# Substitutions in an antibody Fv designed against PYRAB06660

The target is the UPF0166 protein PYRAB06660 from Pyrococcus abyssi.

Target sequence: MVEVEHWNTLRLRIYIGENDRWEGKPLYKAIVEKLREMGIAGATVYRGIYGFGKKSRIHSSDVLRLSTDLPIVIEVVDRGHNIEKAVNVIKPMIKDGMITVEPTIVLWVGSKEEIKKFEEDAIAERR

Starting Fv, numbered sequentially along each chain: VH: EVQLVQSGAEVKKPGSSVKVSCKASGYTFTSSVIHWVRQAPGQGLEWIGEIAPYNDNTNYNQKFKDRATLTVDKSTSTAYMELSSLRSEDTAVYYCARFNIDNTEGNYFDIWGQGTLVTVSS VL: DIQMTQSPSSVSASVGDRVTITCKASQGISNEPAWYQQKPGKSPKLLIYAANNRASGVPSRFSDSGSGTDFTLTISSLQPEDFATYFCQQLGFLSATFGGGTKVEIK

A model of the two together, with the target as the first chain:
């Protein structure tokens, strides 16, 4: 059973466009690569099928359009210190978008490597 | 060599404004956040705010939010800090500093400018 | 807003002495503070980050410890070049804060 109250676990969500770029590559790929380089436990990319942003432009794949600027959300759940570093590294890469952070509770970590990672980060955090 | 080079010392009257420049070299200017910090004579360090050069997004210390303006010029790799409605207590050395981009651990400023003395007096 | 309360504000010490500087956060912080050294007329210089990580060229006599709200910087055997002012710093999502500084002076 995972002990919850001392893990300081945060959920990070990064809201960007599919066609956003960073140094010539898709921004969402660049962000995921950065996160992996930093040792983040994992990241999941979701592609939205409909929505609009600050520019009030509707983005949709449902209308059988050739729109290639669908919404992208990158989600990470990790220890707070990892999320703080990630935000400070990622925020200069986002031209138009949003980053949100919220507390969460990790009830279960299903792999030996992930459990070990969380335990090692907990020890580093106490130092 | 990564460097942040700041503009020279300034003497200002109360009520005026000052704009300090911070020119970056030796790295990709848009890859990191520039922070501004000041230090009054004999005092500690006080954070003013930050700016991300790629997107111009800023965060300010609430104390300075109404008087400080952070900007960048990407074509010259230069960050600027403007402080308006100057008072004698704004006399300080003003620093720019870069958020660490070369290390995956820790939140810190790895490169600092040399500082710019701003003196506010009648 | 997380405040960093640093103590002592100054310490008089001799070469070879062990010096301990403390920083207390007003609430728990997720990342270990960074520590900086500043000599008169110079900009701050990074000493320690992310607990146990000494910046390039920083000698092993500098170490830190702590967790939650209480953090310390230790100089195990003070050298002539260590007389300076030391600051702790935390950087969160929206702001940075520094301790008030500790001036280490020759006795």
């Amino acid at each position: 059973m995972v002990e919850v109250e001392h893990w300081n676990t945060l959920r990070l969500r990064i809201y960007i466009g599919e066609n956003d770029r960073w140094e010539g590559k898709p921004l969402y790929k660049a962000i995921v690569e950065k996160l992996r380089e930093m040792g983040i436990a994992g990241a999941t990319v979701y592609r939205g099928i409909y929505g609009f942003g600050k520019k009030s432009r509707i983005h949709s794949s449902d209308v059988l359009r050739l729109s290639t600027d669908l919404p992208i959300v990158i989600e990470v759940v990790d220890r707070g210190h990892n999320i703080e570093k990630a935000v400070n590294v990622i925020k200069p890469m986002i031209k138009d978008g949003m980053i949100t952070v919220e507390p969460t509770i990790v009830l279960w970590v299903g792999s030996k490597e992930e459990i070990k990672k969380f335990e090692e980060d907990a020890i580093a955090e106490r130092r | 060599e990564v460097q942040l080079v700041q503009s020279g010392a300034e003497v200002k009257k109360p009520g005026s404004s000052v704009k300090v420049s911070c020119k970056a070299s030796g790295y990709t200017f848009t890859s990191s956040v520039i922070h501004w910090v000041r230090q009054a004579p004999g005092q500690g360090l006080e954070w003013i705010g930050e700016i991300a050069p790629y997107n111009d997004n800023t965060n300010y210390n609430q104390k300075f939010k109404d008087r400080a303006t952070l900007t960048v010029d990407k074509s010259t790799s230069t960050a600027y800090m403007e402080l308006s409605s100057l008072r004698s207590e704004d006399t300080a050395v003003y620093y720019c500093a870069r958020f660490n981009i070369d290390n995956t651990e820790g939140n810190y400023f790895d490169i600092w400018g040399q500082g710019t003395l701003v003196t506010v007096s009648s | 807003d997380i405040q960093m309360t640093q103590s002592p504000s100054s310490v008089s010490a001799s070469v070879g002495d062990r010096v301990t500087i403390t920083c207390k956060a007003s609430q728990g912080i997720s990342n270990e503070p960074a520590w900086y050294q500043q000599k008169p007329g110079k900009s701050p210089k990074l000493l320690i980050y992310a607990a146990n990580n000494r910046a390039s060229g920083v000698p092993s006599r500098f170490s830190d410890s702590g967790s939650g709200t209480d953090f310390t910087l230790t100089i195990s055997s003070l050298q002539p070049e260590d007389f300076a002012t030391y600051f702790c710093q935390q950087l969160g999502f929206l702001s940075a804060t520094f301790g008030g500084g500790t001036k280490v002076e020759i006795k």

All structures and outcomes described here are computed predictions, and none has been measured.

## 1. VH position 31

Methionine in place of VH Ser31 is expected to give a weaker binder than the starting design. The CDR-H1 serine only grazes target Trp22 and Pro92, and the mutant cannot be placed reliably, so the contacts do not explain the loss.

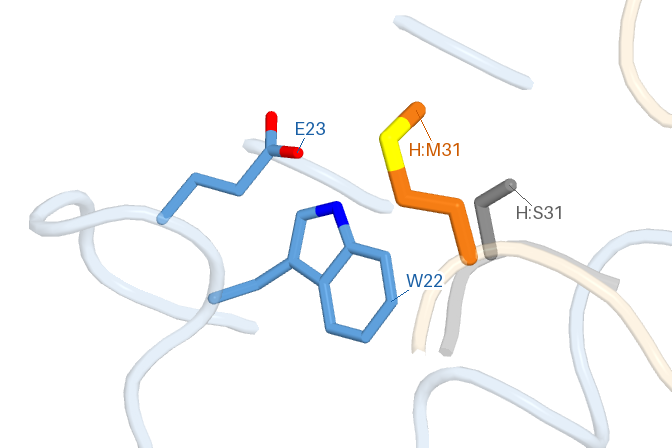
Methionine (orange) in place of VH Ser31 (gray), with target Trp22 and Glu23 (blue). Dashes in these pictures mark polar contacts in a single prediction; some don't hold up in repeat predictions, and the text doesn't count them.

## 2. VL position 92

Serine in place of VL Gly92 leaves the prediction about level. In CDR-L3, glycine's backbone hydrogen bond to target Asn88 gives way to slight contact with Glu84 and Asn88. New CDR-H3 hydrogen bonds may compensate. The starting design remains the current lead.

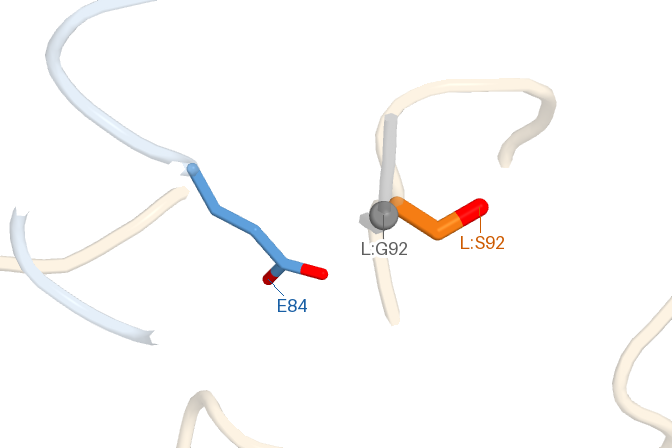
Serine in place of VL Gly92, beside target Glu84.

## 3. VH position 104

With glutamine in place of VH Thr104, predicted binding is essentially unchanged. Threonine rests against target Met38, while the longer glutamine also reaches Glu37 and hydrogen-bonds to its backbone. Packing lost elsewhere may offset this, and the substitution is not kept.

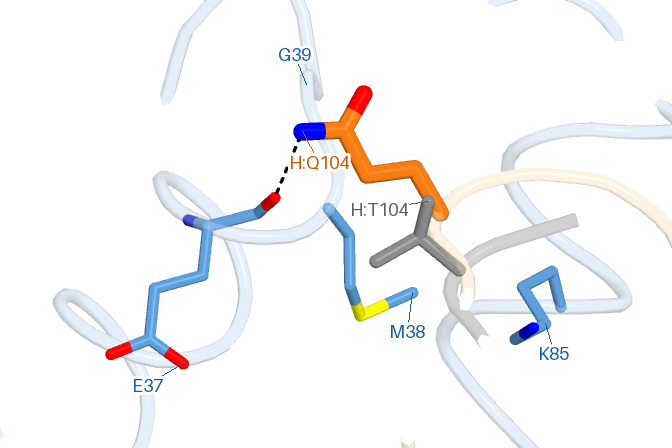
Glutamine in place of VH Thr104, with target Glu37, Met38 and Lys85.

## 4. VH positions 30, 32 and 55

A mutant with tyrosine in place of VH Thr30, isoleucine in place of VH Ser32 and aspartate in place of VH Asn55 comes out behind in the prediction. No dependable complex emerges. The first two positions originally just brush the target, whereas VH Asn55 hydrogen-bonds to the backbone of target Lys91 and Ile94. Aspartate's side chain cannot donate such bonds, which is one possible cause.

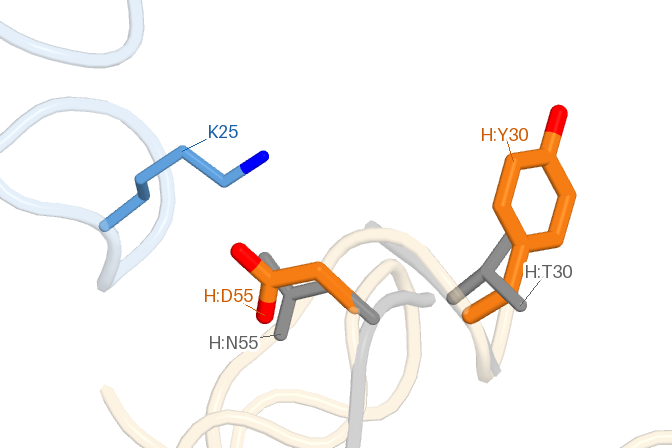
Aspartate in place of VH Asn55 and tyrosine in place of VH Thr30, with target Lys25 and the old binder laid onto the new pose.

## 5. VL positions 31, 92 and 93

Serines in place of VL Asn31 and Gly92, with leucine in place of VL Phe93, are expected to make a weaker binder. The mutant's placement is uncertain. The phenylalanine normally lies against target Leu10, Ile83, Glu84, Val87 and Val101. Leucine may fill this largely hydrophobic patch less well, although its effect is not isolated.

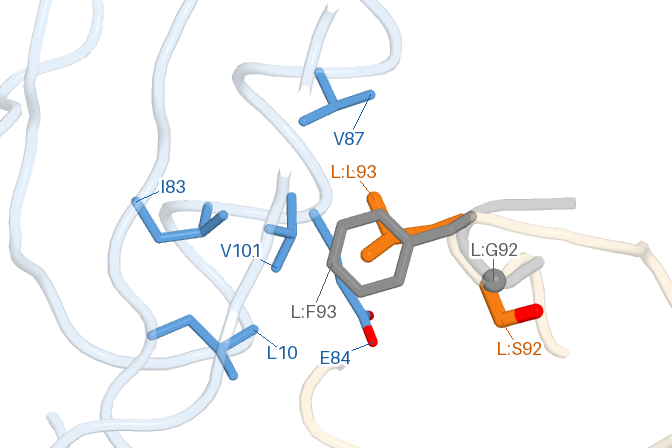
Leucine in place of VL Phe93 and serine in place of VL Gly92, with target Leu10, Ile83, Glu84, Val87 and Val101.

## 6. VH position 103, VL positions 31 and 92

Glutamine in place of VH Asn103, together with serines in place of VL Asn31 and Gly92, comes out behind in the prediction. The original residues hydrogen-bond along the target helix bearing His81, Glu84, Lys85 and Asn88. Without a trustworthy model of the mutant, the cause remains open.

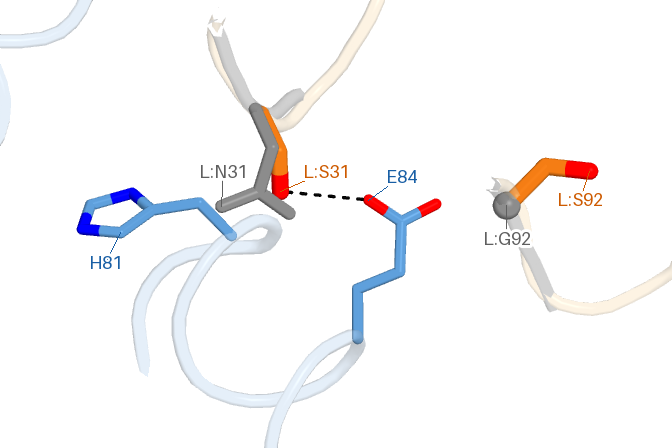
Serines in place of VL Asn31 and Gly92, near target His81 and Glu84.

## 7. VH position 99, VL position 31

With threonine in place of VH Phe99 and histidine in place of VL Asn31, the Fv is expected to be a weaker binder. The phenylalanine covers target Lys85, Asn88 and Val89, and the asparagine hydrogen-bonds to His81 and Glu84. Either substitution could disturb contact with this helix, but no reliable pose shows how.

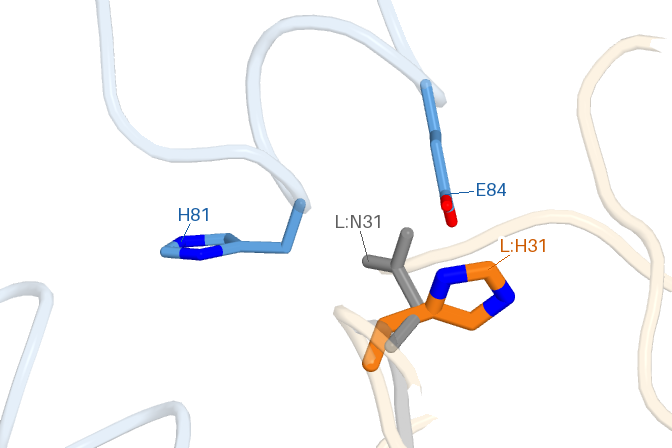
Histidine in place of VL Asn31, with target His81 and Glu84.

## 8. VH positions 54 and 59

Tryptophans in place of VH Tyr54 and Asn59 put the mutant ahead in the prediction, and it becomes the current lead. VH Trp54 stays against target Trp22, Met93 and Lys95, hydrogen-bonding to the backbone of Met93 instead of Arg21. VH Trp59 lies against target Lys91, which asparagine scarcely reaches. A broad aromatic ring suits lysine's long, positively charged side chain, but this mutant alone cannot apportion the gain.

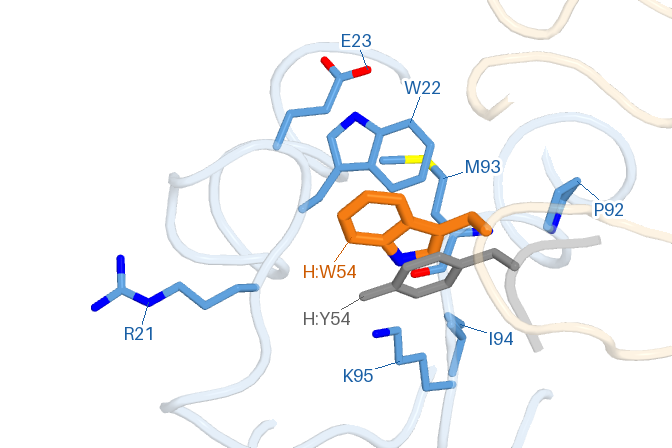
Tryptophan in place of VH Tyr54, among target Arg21, Trp22, Met93 and Lys95.

## 9. VH position 54, VL position 93

Valine in place of VH Trp54 and isoleucine in place of VL Phe93 are expected to give a weaker binder than the current lead. Valine only skims the target loops that tryptophan covers, and isoleucine loses target Leu10 and Ile83. Both branched side chains seem too short, and either could account for the decline.

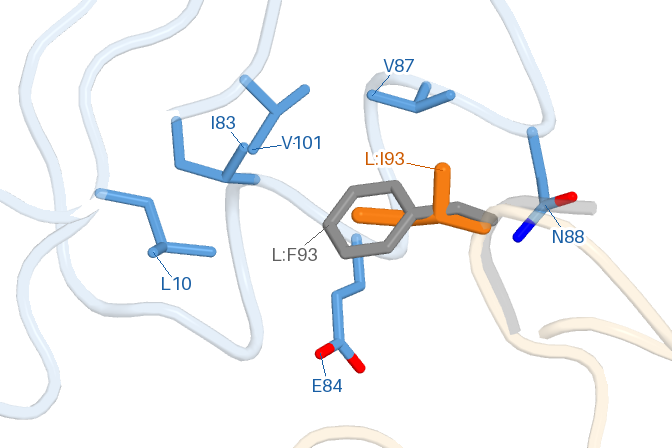
Isoleucine in place of VL Phe93, with target Leu10, Ile83, Val87 and Val101.

## 10. VH position 54, VL positions 29 and 31

Arginine in place of VH Trp54, with serines in place of VL Ile29 and Asn31, roughly ties in the prediction and is not kept. Arginine gives up target Met93 and Lys95, but retains Trp22 and forms a possibly compensating salt bridge with Glu23. VL Ser29 makes only glancing contact, while VL Ser31 gains hydrogen bonds to target Glu84.

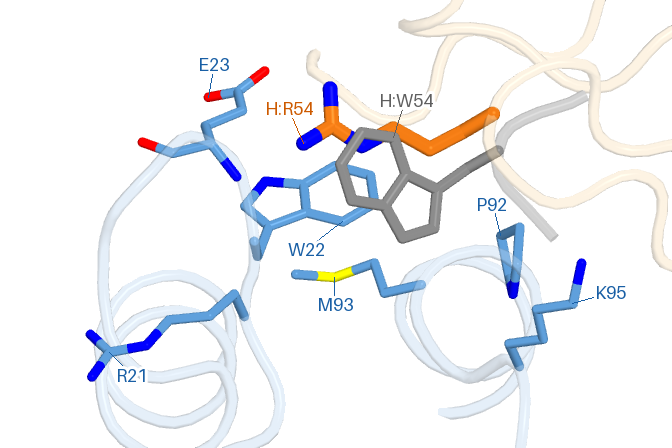
Arginine in place of VH Trp54, with target Trp22, Glu23, Met93 and Lys95.

## 11. VH position 54

Tyrosine in place of VH Trp54 comes out slightly ahead in the prediction and is carried forward. Both rings meet target Trp22, Met93 and Lys95, but tyrosine hydrogen-bonds to the backbone of Arg21 rather than Met93, perhaps a slightly better fit. The current lead now differs from the start only by VH Trp59, suggesting that this residue supplies the gain in mutant 8.

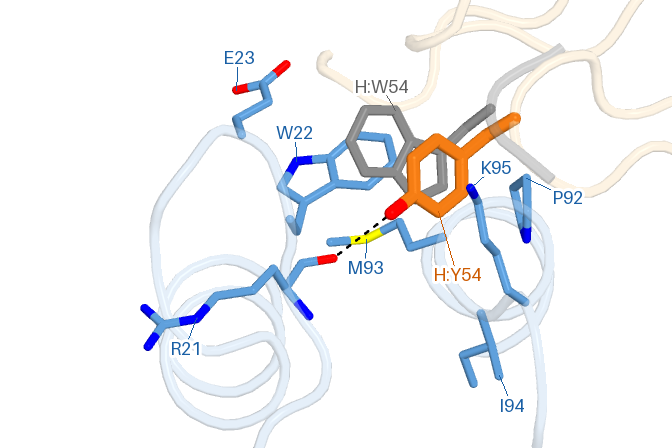
Tyrosine in place of VH Trp54, among target Arg21, Trp22, Met93 and Lys95.

## 12. VH positions 59 and 102, VL position 31

With asparagines in place of VH Trp59 and Asp102 and serine in place of VL Asn31, the mutant is expected to be a stronger binder. It becomes the current lead. VH Asn59 gives up most contact with target Lys91, and VH Asn102 exchanges a salt bridge to target Lys34 for a hydrogen bond. VL Ser31 leaves target His81 but engages Glu84 through both backbone and side chain. These trades do not clearly explain the gain, and no single substitution can be credited.

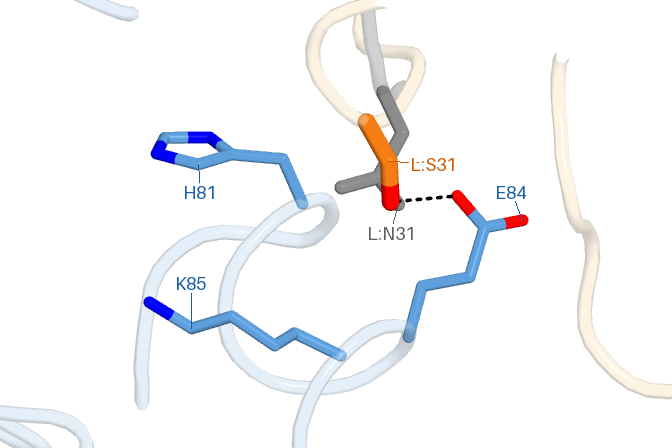
Serine in place of VL Asn31, with target His81, Glu84 and Lys85.

## 13. VH positions 55 and 56

Serine in place of VH Asn55 and glycine in place of VH Asp56 leave the mutant far behind in the prediction. Serine still touches target Lys95 but loses the hydrogen bonds to the Lys91 and Ile94 backbone, and the binding pose moves. Serine may be too short to anchor CDR-H2. VH position 56 has no persistent contact either way, though glycine could loosen the loop.

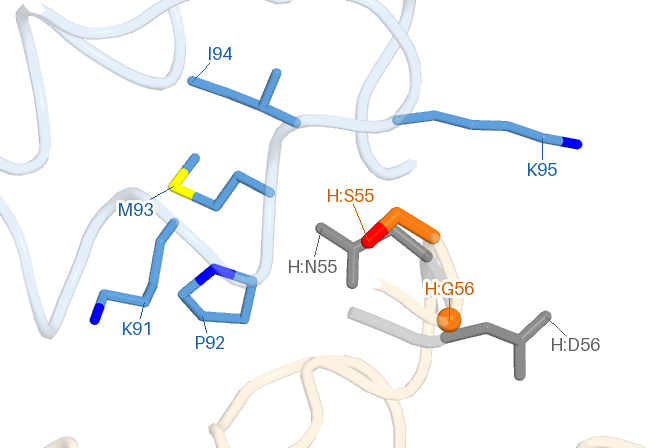
Serine in place of VH Asn55 and glycine in place of VH Asp56, with target Lys91 through Lys95.

## 14. VH positions 33 and 104

Phenylalanine in place of VH Val33, with asparagine in place of VH Thr104, is expected to make a much weaker binder. The ring adds target Lys91 to valine's contact with Pro92, while asparagine keeps target Met38 but loses Glu37. These modest differences do not account for so large a decline.

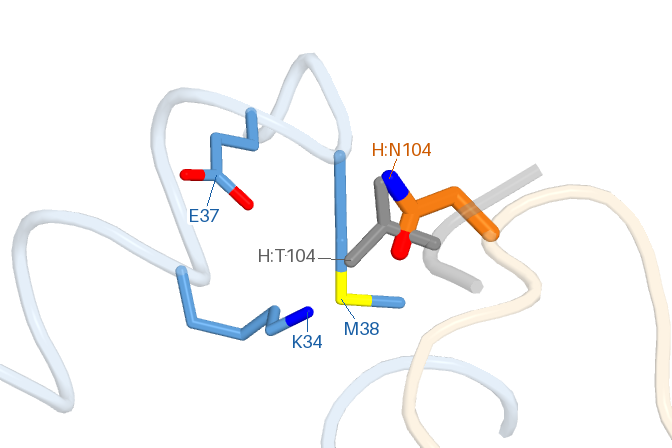
Asparagine in place of VH Thr104, near target Lys34, Glu37 and Met38.

## 15. VH positions 55, 57 and 107

A mutant carrying methionine in place of VH Asn55, glutamate in place of VH Asn57 and isoleucine in place of VH Asn107 comes out far behind in the prediction. Methionine touches target Pro92 but lacks the amide's hydrogen bonds to Lys91 and Ile94. Glutamate just reaches target Lys54, and isoleucine adds Glu84 to existing contacts with Lys85 and Asn88. As in mutant 13, the lost hydrogen bonds are a plausible but unisolated cause.

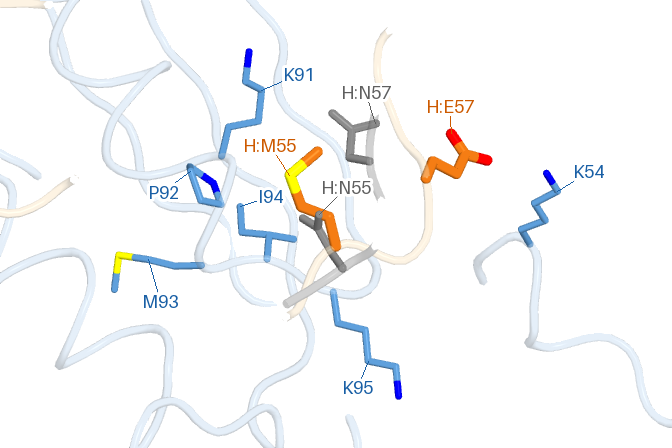
Methionine in place of VH Asn55 and glutamate in place of VH Asn57, with target Lys54 and Lys91 through Lys95.

## 16. VL position 92

Leucine in place of VL Gly92 makes little predicted difference and is not kept. Contact with target Glu84 replaces the backbone hydrogen bond to Asn88. Neighbouring VL Phe93 loses target Leu10 and Ile83, but VL Ile29 picks up Leu10 and VH Asn107 hydrogen-bonds to target Asn88, so the changes may cancel.

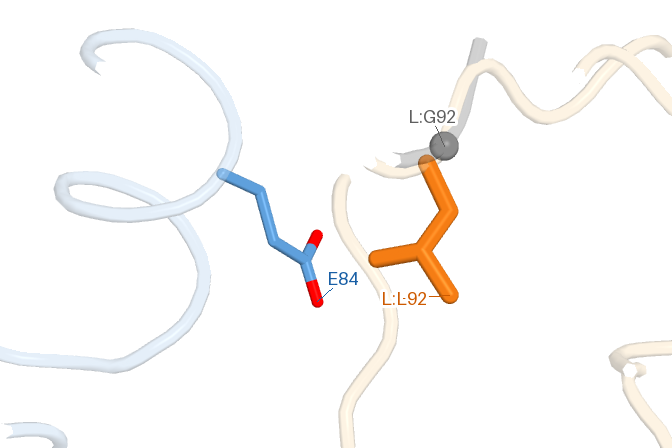
Leucine in place of VL Gly92, beside target Glu84.

## The final design and what the target favors

The best design is mutant 12: VH: EVQLVQSGAEVKKPGSSVKVSCKASGYTFTSSVIHWVRQAPGQGLEWIGEIAPYNDNTNYNQKFKDRATLTVDKSTSTAYMELSSLRSEDTAVYYCARFNINNTEGNYFDIWGQGTLVTVSS VL: DIQMTQSPSSVSASVGDRVTITCKASQGISSEPAWYQQKPGKSPKLLIYAANNRASGVPSRFSDSGSGTDFTLTISSLQPEDFATYFCQQLGFLSATFGGGTKVEIK

It differs from the start only by VH Asn102 and VL Ser31 and is expected to be a much stronger binder, with moderate confidence in the modelled interface.

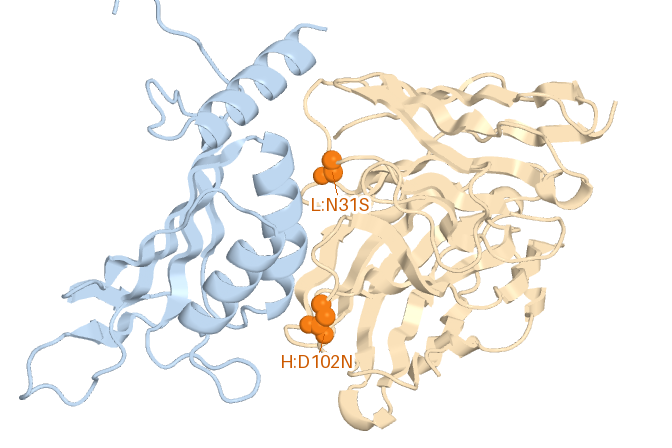
The final complex, with the target pale blue, the Fv pale orange and side chains that differ from the start as orange spheres.

The predictions favor a binder that covers the target's helix from Gly80 to Met93 and the nearby loops. VL position 93 appears to need a large hydrophobic ring for the patch around target Leu10, Ile83 and Val101. VH position 54 suits a side chain long enough to lie against target Trp22: tyrosine narrowly leads tryptophan, and arginine is tolerated in combination. At VH position 55, the predictions favor asparagine, whose amide bonds to the target backbone.

Around these, the model has VH Glu50 pairing with target Lys91, and hydrophobic VH Val33, Phe99 and Ile101 covering target Val89 and Pro92. Neutral polar VH Asn102 and VL Ser31, which hydrogen-bond to target Lys34 and Glu84 respectively, are favored as a pair.

The predictions discourage replacing VH Asn55, shrinking VH Tyr54, VH Phe99 or VL Phe93, and enlarging VH Val33, although all of this evidence comes from combined substitutions. Methionine at VH position 31 is disfavored on its own. Serine or leucine at VL position 92 and glutamine at VH position 104 bring new contacts without a predicted benefit.